# Reading mutations in a thioredoxin minibinder

The target is thioredoxin: MTDPRFDPAAVFQVFGMRHVDTEGFDAAVVQAPGEDLRCVFLWRQDCYNCNLFKQAALLHQETLLNLGLTWFEADVYADEPLGRRFSLHGVPTFVLYRAGKRLGRITGWPGLPQFTAAILRLQDPNAENSSKAS

The starting binder is: GLPDDFYEEFYFEVENEKGKKAKATLIIEGDIAFLVLENKDGEKDIFFQDFGGDNPEYDNLSALEIYEILYKKYIKFYLKNL

Here is the predicted structure of the unmutated complex.
Amino acid sequence: MTDPRFDPAAVFQVFGMRHVDTEGFDAAVVQAPGEDLRCVFLWRQDCYNCNLFKQAALLHQETLLNLGLTWFEADVYADEPLGRRFSLHGVPTFVLYRAGKRLGRITGWPGLPQFTAAILRLQDPNAENSSKAS
Amino acid sequence: GLPDDFYEEFYFEVENEKGKKAKATLIIEGDIAFLVLENKDGEKDIFFQDFGGDNPEYDNLSALEIYEILYKKYIKFYLKNL
Repeated sequence: MTDPRFDPAAVFQVFGMRHVDTEGFDAAVVQAPGEDLRCVFLWRQDCYNCNLFKQAALLHQETLLNLGLTWFEADVYADEPLGRRFSLHGVPTFVLYRAGKRLGRITGWPGLPQFTAAILRLQDPNAENSSKAS
Repeated sequence: GLPDDFYEEFYFEVENEKGKKAKATLIIEGDIAFLVLENKDGEKDIFFQDFGGDNPEYDNLSALEIYEILYKKYIKFYLKNL
């Protein structure tokens, strides 16, 4: 890893986050073929918790990259129709898709361990019972 | 903030005016509430609420008061869109 100066915007390049907007969302995230787990990072400017996520992601890149997510992003303040599509409770919000199916979403940034657990729970139809046991 | 050893877990169901239901899991561990709402299609809405820091409104909360805060912030709106 080159030692880049800390800039939260570097998160988009480090994780290869593809920008999506209202017009392109379905084709890129939902309809595109593949079985990869797609995570859409919904954010806005001047969002404190969005910046906490970006900082944590840059500090712990390998942990987040090892989740095997295909990343997308959208600024829902700049693209209000996309934000309304999801009836957002706030930002950051992470929406997960796989093979054209919406698995669910995560609202807020709770830190890396809780985010990782949430990603695993979204993939596992029995996570309600499994996550408590751990 | 909440006590360091605060731990509660709740499993329940929520329902809107149209009779649509969702399974709810609420786990409170330390200062973090972890709320999962799952619809009948298996889609999960996961919310995190931090009750830590120096916010006096969050001091000495009971589990019921925590639920009421989460209901107003997340569950009520979720049910409208369910």

Every structure here is a prediction, and every effect on binding is computed from the modelled interface rather than measured.

## The interface rim and the N-terminus

Problem: Tyr11Arg+Phe34Met+Asp41Lys changes three binder residues. Phe34 rests on target Arg121, Asp41 grazes target Lys101, and Tyr11 has no steady partner. How does this variant compare with the start?

Solution: It ranks higher and becomes the running best. Arg11 brushes target Glu128 and Ser131, Met34 only skims Arg121, and Lys41 makes no lasting contact. These light contacts neither explain the gain nor single out one mutation.

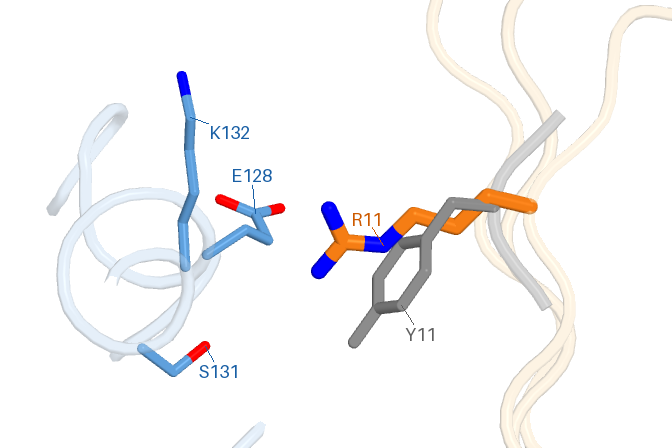
Tyr11Arg, with the old side chain gray, the new one orange, and target Glu128, Ser131 and Lys132 blue. The close-ups each come from a single predicted structure, whose polar contacts are dashed; the description keeps to bonds found in a majority of the models.

Problem: Gly1Asn alters the binder's first residue, which has no steady target contact. What follows?

Solution: The rank is about the same, and the running best stands. Asn1 also finds no partner, which probably accounts for the tie.

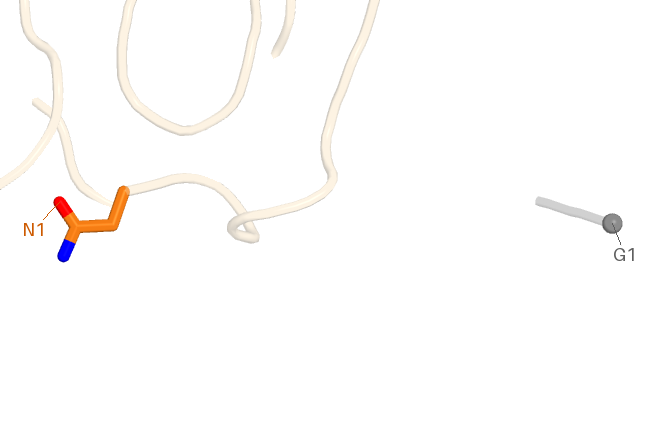
Gly1Asn, with the old binder overlaid on the new pose and no target residue near enough to draw.

## The pairing strand and its neighbors

Problem: In the binder's fourth strand, Asp45 forms a salt bridge with target Arg105, and Phe47 lies against target His89 and Thr107. The binder's helix sets Phe77 against target Ser87 and His89. How does Asp45Gln+Phe47Leu+Phe77Thr fare?

Solution: It ranks far lower, and the binder cannot be placed reliably. Losing a charge pair and two aromatic rings is a plausible cause, though their shares are unknown.

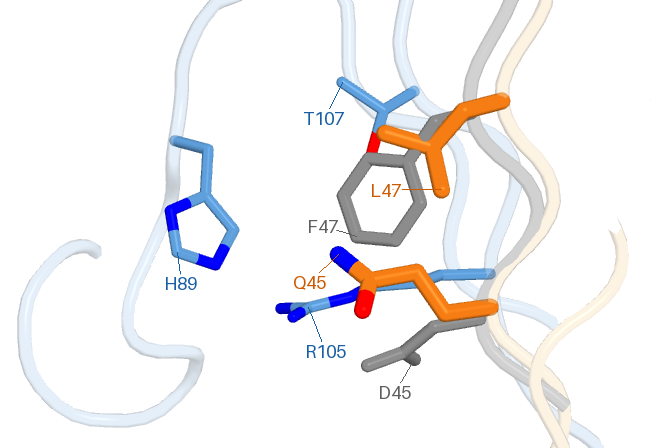
Asp45Gln and Phe47Leu with target His89, Arg105 and Thr107.

Problem: Phe48Tyr adds a hydroxyl to a ring nestled against target Ile106, Pro110, Gln114 and Ala118. What is the effect?

Solution: The variant ranks lower. Tyr48 keeps those contacts and hydrogen-bonds to the Gln114 backbone, but that bond may not repay the cost of drawing a hydroxyl out of water into a largely nonpolar patch.

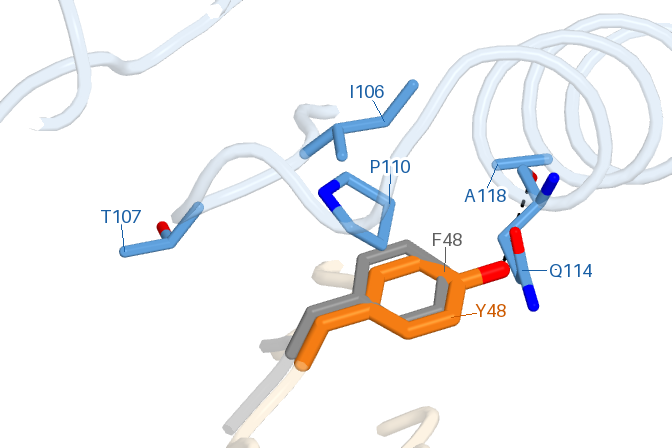
Phe48Tyr among target Ile106, Thr107, Pro110, Gln114 and Ala118.

Problem: Binder Ile46 sits against target Ile106, Ala118 and Leu122. Binder Ile27 grazes target Arg121, and Tyr78 has no steady partner. Where does Ile27Phe+Ile46Met+Tyr78Met land?

Solution: It ranks lower. Met46 retains its neighbors and, like Phe27, presses on Arg121, while Met78 brushes target His89. Flexible methionine may fit less snugly than isoleucine, although the other mutations could be responsible.

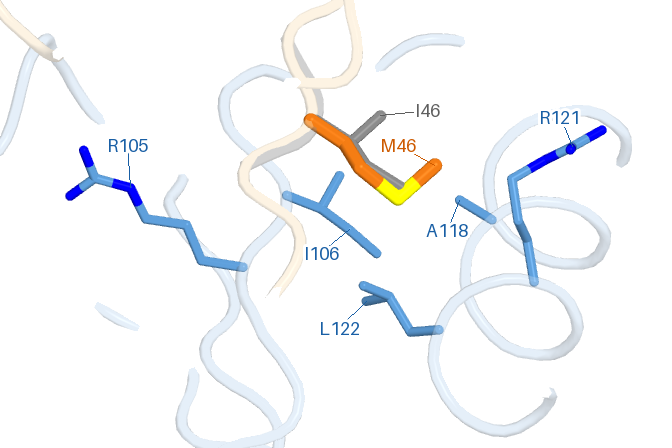
Ile46Met with target Arg105, Ile106, Ala118, Arg121 and Leu122.

Problem: The backbone of binder Ile46 hydrogen-bonds to target Arg105 and Thr107. Ile32 skims target Gln114, and Phe77 meets target Ser87 and His89. What does Ile32Leu+Ile46Pro+Phe77Leu do?

Solution: This variant ranks far lower, with no trustworthy pose. Proline lacks the amide hydrogen used in strand pairing, making it the likeliest culprit, but it is not tested alone.

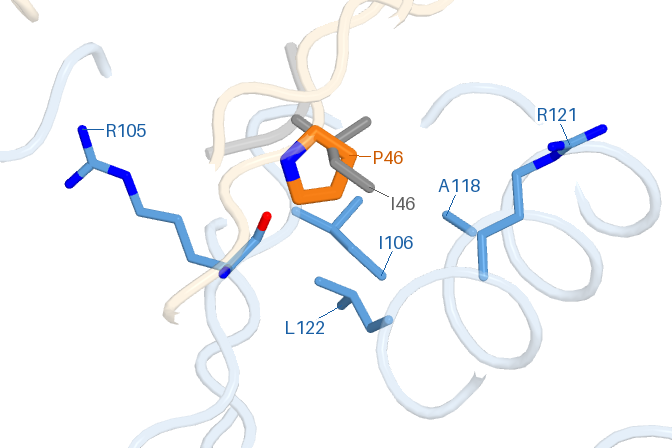
Ile46Pro beside target Arg105, Ile106, Ala118, Arg121 and Leu122.

## The helix and the strand beside it

Problem: Phe77Arg replaces the ring lying on target Ser87 and His89 with a long, charged side chain. How does it rank?

Solution: It ranks higher and is carried forward. Arg77 still rests on His89 and hydrogen-bonds to the target backbone at Ser87 and Leu88. This loop, with its available carbonyls, may prefer a polar partner that can also lie against the histidine.

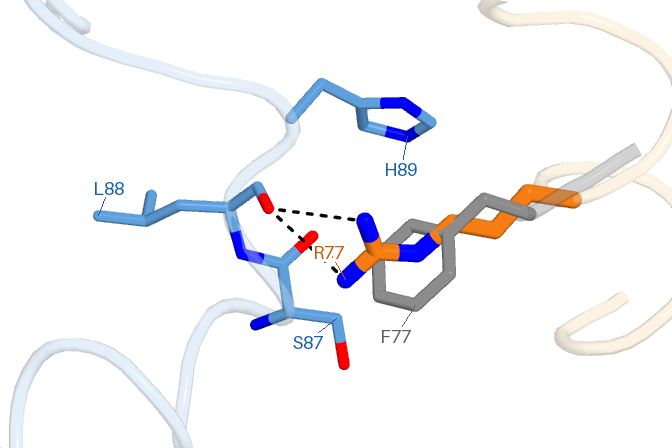
Phe77Arg with target Ser87, Leu88 and His89.

Problem: Binder Glu43 grazes target Arg102 and Leu103, Asp45 pairs with target Arg105, and Ile46 covers target Ile106, Ala118 and Leu122. What comes of Glu43Asp+Asp45Ile+Ile46Tyr?

Solution: The combination ranks far lower. Asp43 gains a salt bridge to Arg102, but Ile45 loses the one to Arg105. Tyr46 reaches target Arg121, while binder Phe48 loses target Ile106, Ala118 and its backbone bond to Thr107. Lost charge pairing and crowding may both contribute.

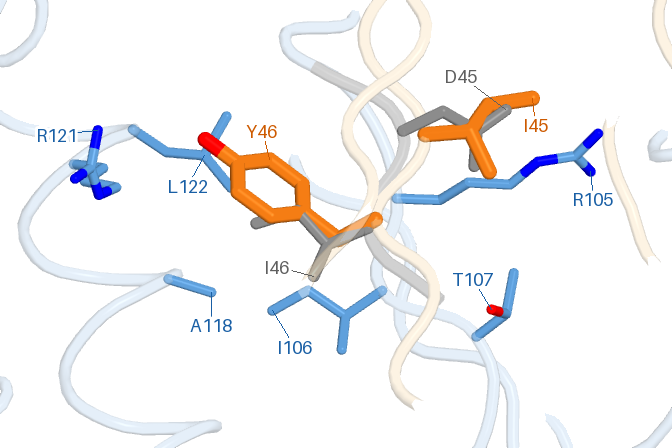
Ile46Tyr and Asp45Ile with target Arg105, Ile106, Thr107, Ala118, Arg121 and Leu122.

Problem: Tyr74Phe removes the hydroxyl from a helix residue leaning on target His89. Does the rank move?

Solution: Yes, it ranks higher and becomes the running best. Phe74 only brushes His89, and binder Ile32 settles on target Gln114. Hydrogen bonds from Phe48 to target Thr107 and from Arg77 to target Ser87 disappear, so the contacts offer no clear explanation.

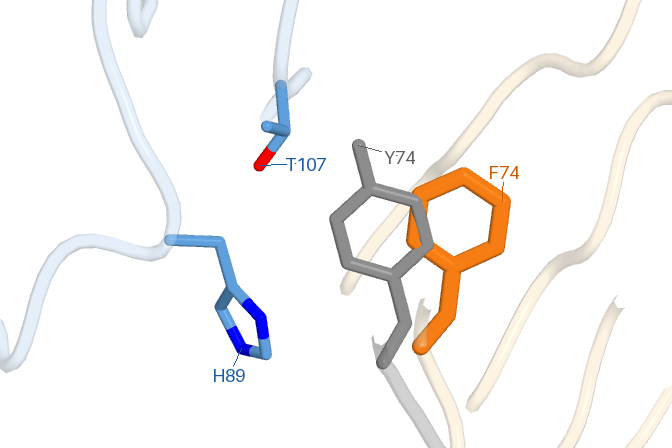
Tyr74Phe near target His89 and Thr107.

## Across the binder's sheet and its flanks

Problem: Binder Glu43 now lies against target Arg102. What happens with Glu43Arg?

Solution: It ranks lower. Arg43 stays against Arg102, putting two positive charges close together, so repulsion is the likely cause.

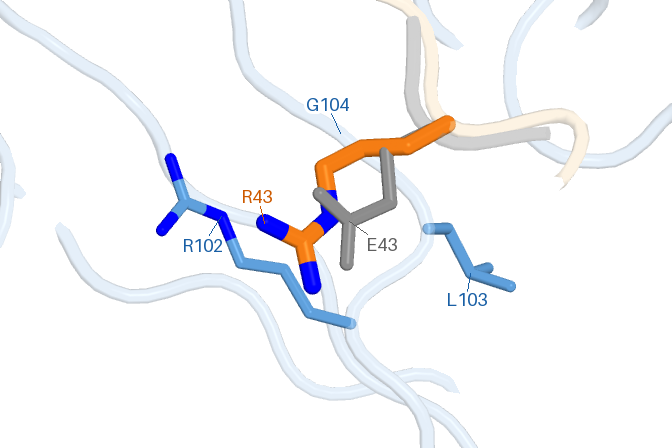
Glu43Arg with target Arg102, Leu103 and Gly104.

Problem: Ile46Asn puts a polar side chain of similar size where isoleucine meets target Ile106, Ala118 and Leu122. How does it compare?

Solution: The variant ranks lower, and the pose shifts. Asn46 keeps the strand pairing and adds a bond to the target's Arg105 backbone, but leaves Ala118 and Leu122. An amide seems poorly suited to this hydrophobic patch.

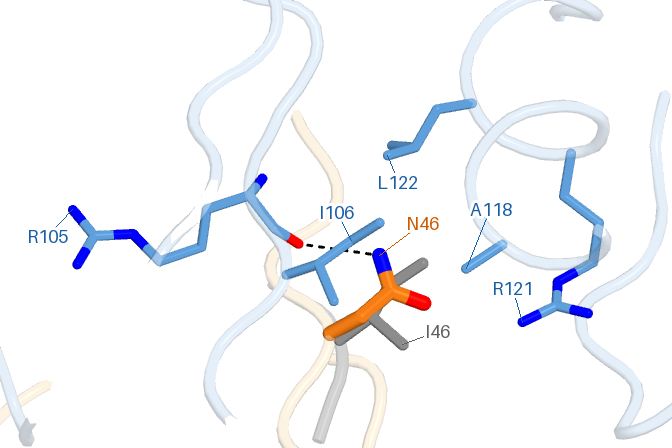
Ile46Asn among target Arg105, Ile106, Ala118, Arg121 and Leu122.

Problem: Binder Glu9 and Thr25 have no steady partners, and Val36 skims target Arg121. Where does Glu9Tyr+Thr25Asn+Val36Tyr rank?

Solution: It ranks far lower. Tyr9 brushes target Ser134, Asn25 hydrogen-bonds to target Glu128, and Tyr36 lies on Arg121 and Glu128. Binder Lys44 loses its backbone bond to target Leu103, while Phe48 regains its bond to target Thr107. Added bulk may disturb one end of the pairing, but no single mutation can be blamed.

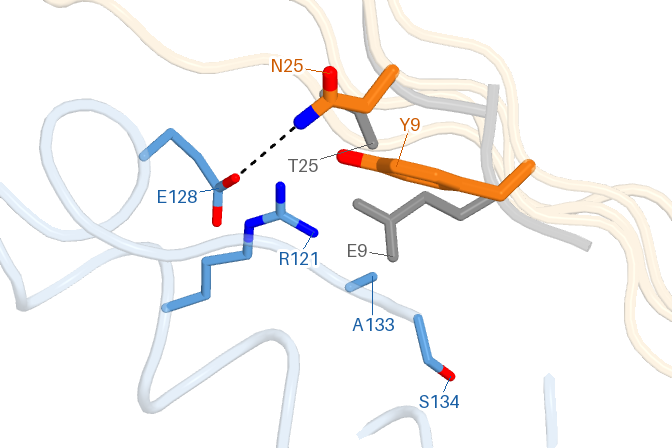
Glu9Tyr and Thr25Asn with target Arg121, Glu128, Ala133 and Ser134, the old binder overlaid on the new pose.

Problem: Phe48Val exchanges the ring touching target Pro110, Gln114 and Ala118 for a small branched group. What is the result?

Solution: The mutation leaves the binder ranked far lower. Val48 restores the backbone bond to target Thr107, yet keeps only Pro110 of those three neighbors. Valine is probably too short to span the patch.

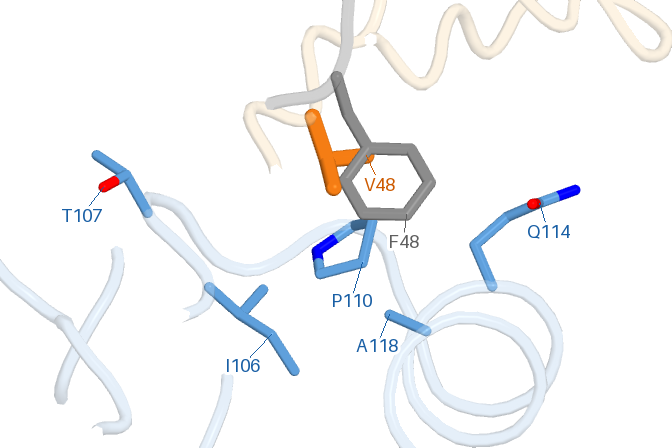
Phe48Val with target Ile106, Thr107, Pro110, Gln114 and Ala118.

Problem: Binder Arg11 and Arg77 hydrogen-bond to the target backbone at Asn129 and Leu88, respectively. Arg77 also rests on target His89, which Phe74 grazes. How does Arg11Asn+Phe74His+Arg77His fare?

Solution: It ranks about level, leaving the running best in place. Asn11 skims target Glu128, His74 has no steady contact, and His77 stays on His89. The arginines' hydrogen bonds appear dispensable, unless opposing effects cancel.

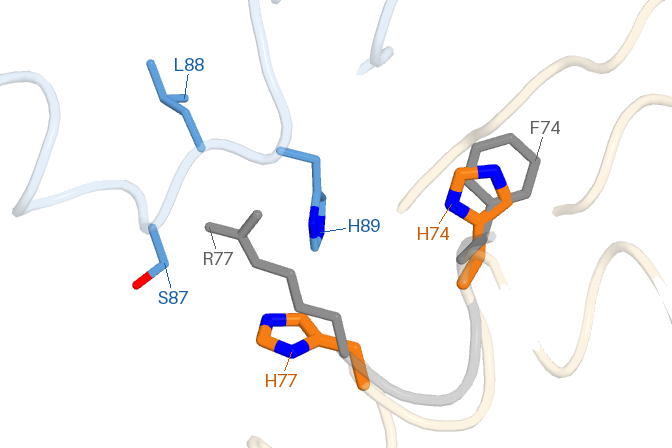
Arg77His and Phe74His with target Ser87, Leu88 and His89.

Problem: Ile46Val trims one carbon from the side chain facing target Ile106, Ala118 and Leu122. Does it matter?

Solution: The rank is essentially unchanged, and Ile46 is retained. Val46 loses Ala118 but keeps Ile106, Leu122 and the backbone pairing. A hydrophobic, beta-branched residue, which suits a strand, seems sufficient.

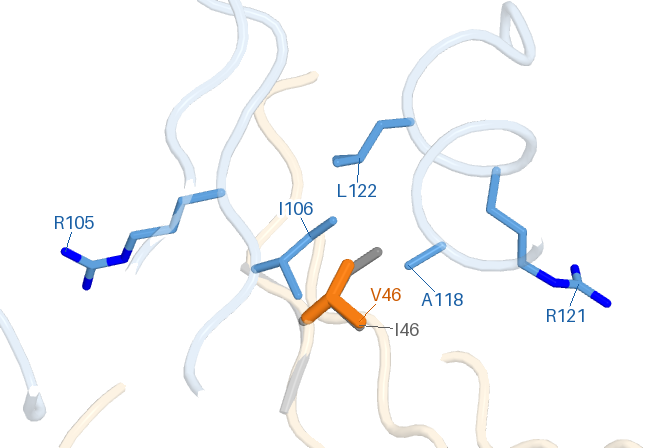
Ile46Val beside target Arg105, Ile106, Ala118, Arg121 and Leu122.

Problem: Asp45Arg changes the binder's salt-bridge partner for target Arg105. How does the variant rank?

Solution: It ranks far lower. Arg45 still touches Arg105, so attraction presumably turns into repulsion. A new salt bridge between binder Glu43 and target Arg102 does not make up the difference.

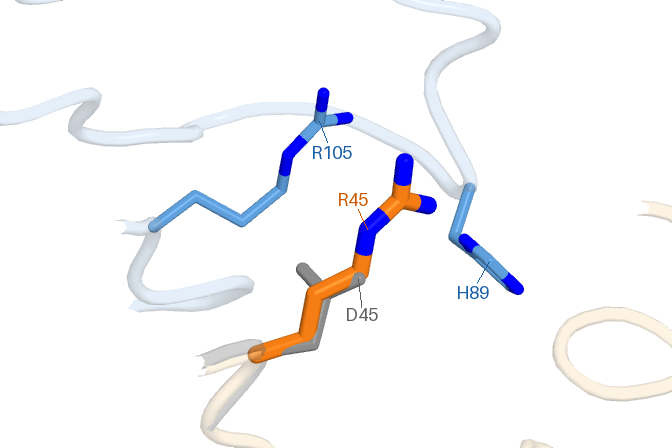
Asp45Arg with target His89 and Arg105.

Problem: Binder Arg11 bonds to target Asn129, and Phe47 lies against target His89 and Thr107. Lys44 pairs with the target backbone at Leu103 and Arg105 while touching Leu122. What does Arg11Ser+Lys44Ile+Phe47Lys do?

Solution: It ranks far lower. Ser11 has no steady partner, whereas Ile44 preserves the lysine's contacts. Lys47 hydrogen-bonds to Thr107 but leaves His89 and brings positive charge near Arg105. That makes Phe47Lys the leading suspect, although no variant isolates it.

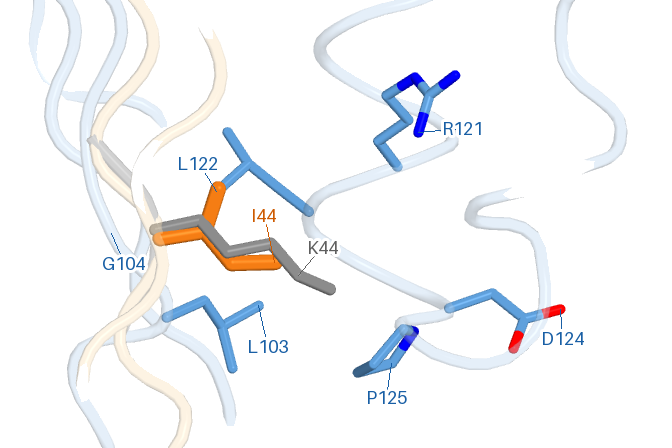
Lys44Ile with target Leu103, Gly104, Arg121, Leu122, Asp124 and Pro125.

## The whole interface

The best design overall carries Tyr11Arg+Phe34Met+Asp41Lys+Tyr74Phe+Phe77Arg. It ranks far higher than the start, and its interface is predicted with confidence.

Its sequence is: GLPDDFYEEFRFEVENEKGKKAKATLIIEGDIAMLVLENKKGEKDIFFQDFGGDNPEYDNLSALEIYEILYKKFIKRYLKNL

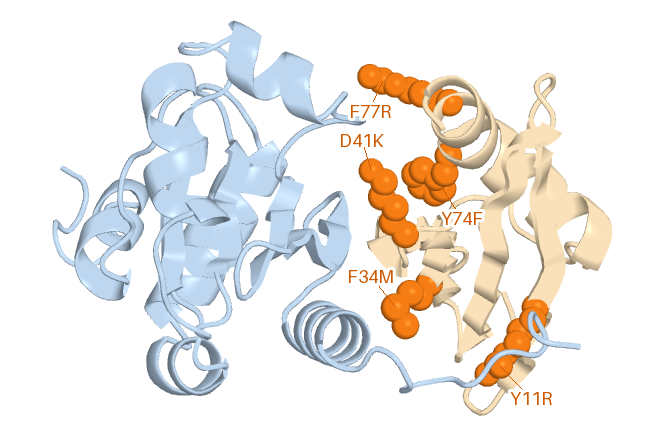
The final complex, with the target pale blue, the binder pale orange, and side chains that differ from the start as orange spheres.

The predictions favor a binder strand whose residues 44 and 46 pair with the target backbone at Leu103, Arg105 and Thr107. On one face, they favor isoleucine or valine at 46 against target Ile106 and Leu122, and phenylalanine at 48 across target Pro110, Gln114 and Ala118. On the other, they favor acidic residues at 43 and 45, opposite target Arg102 and Arg105, and probably phenylalanine at 47 against target His89 and Thr107. In the binder's helix, arginine outranks phenylalanine at 77 and phenylalanine outranks tyrosine at 74, with histidines apparently tolerated at both.

The predictions argue against positive charge at binder positions 43 and 45, asparagine at 46, and tyrosine or valine at 48. Proline or bulky residues at 46 and lysine at 47 also look unfavorable, though that evidence comes only from combined mutations.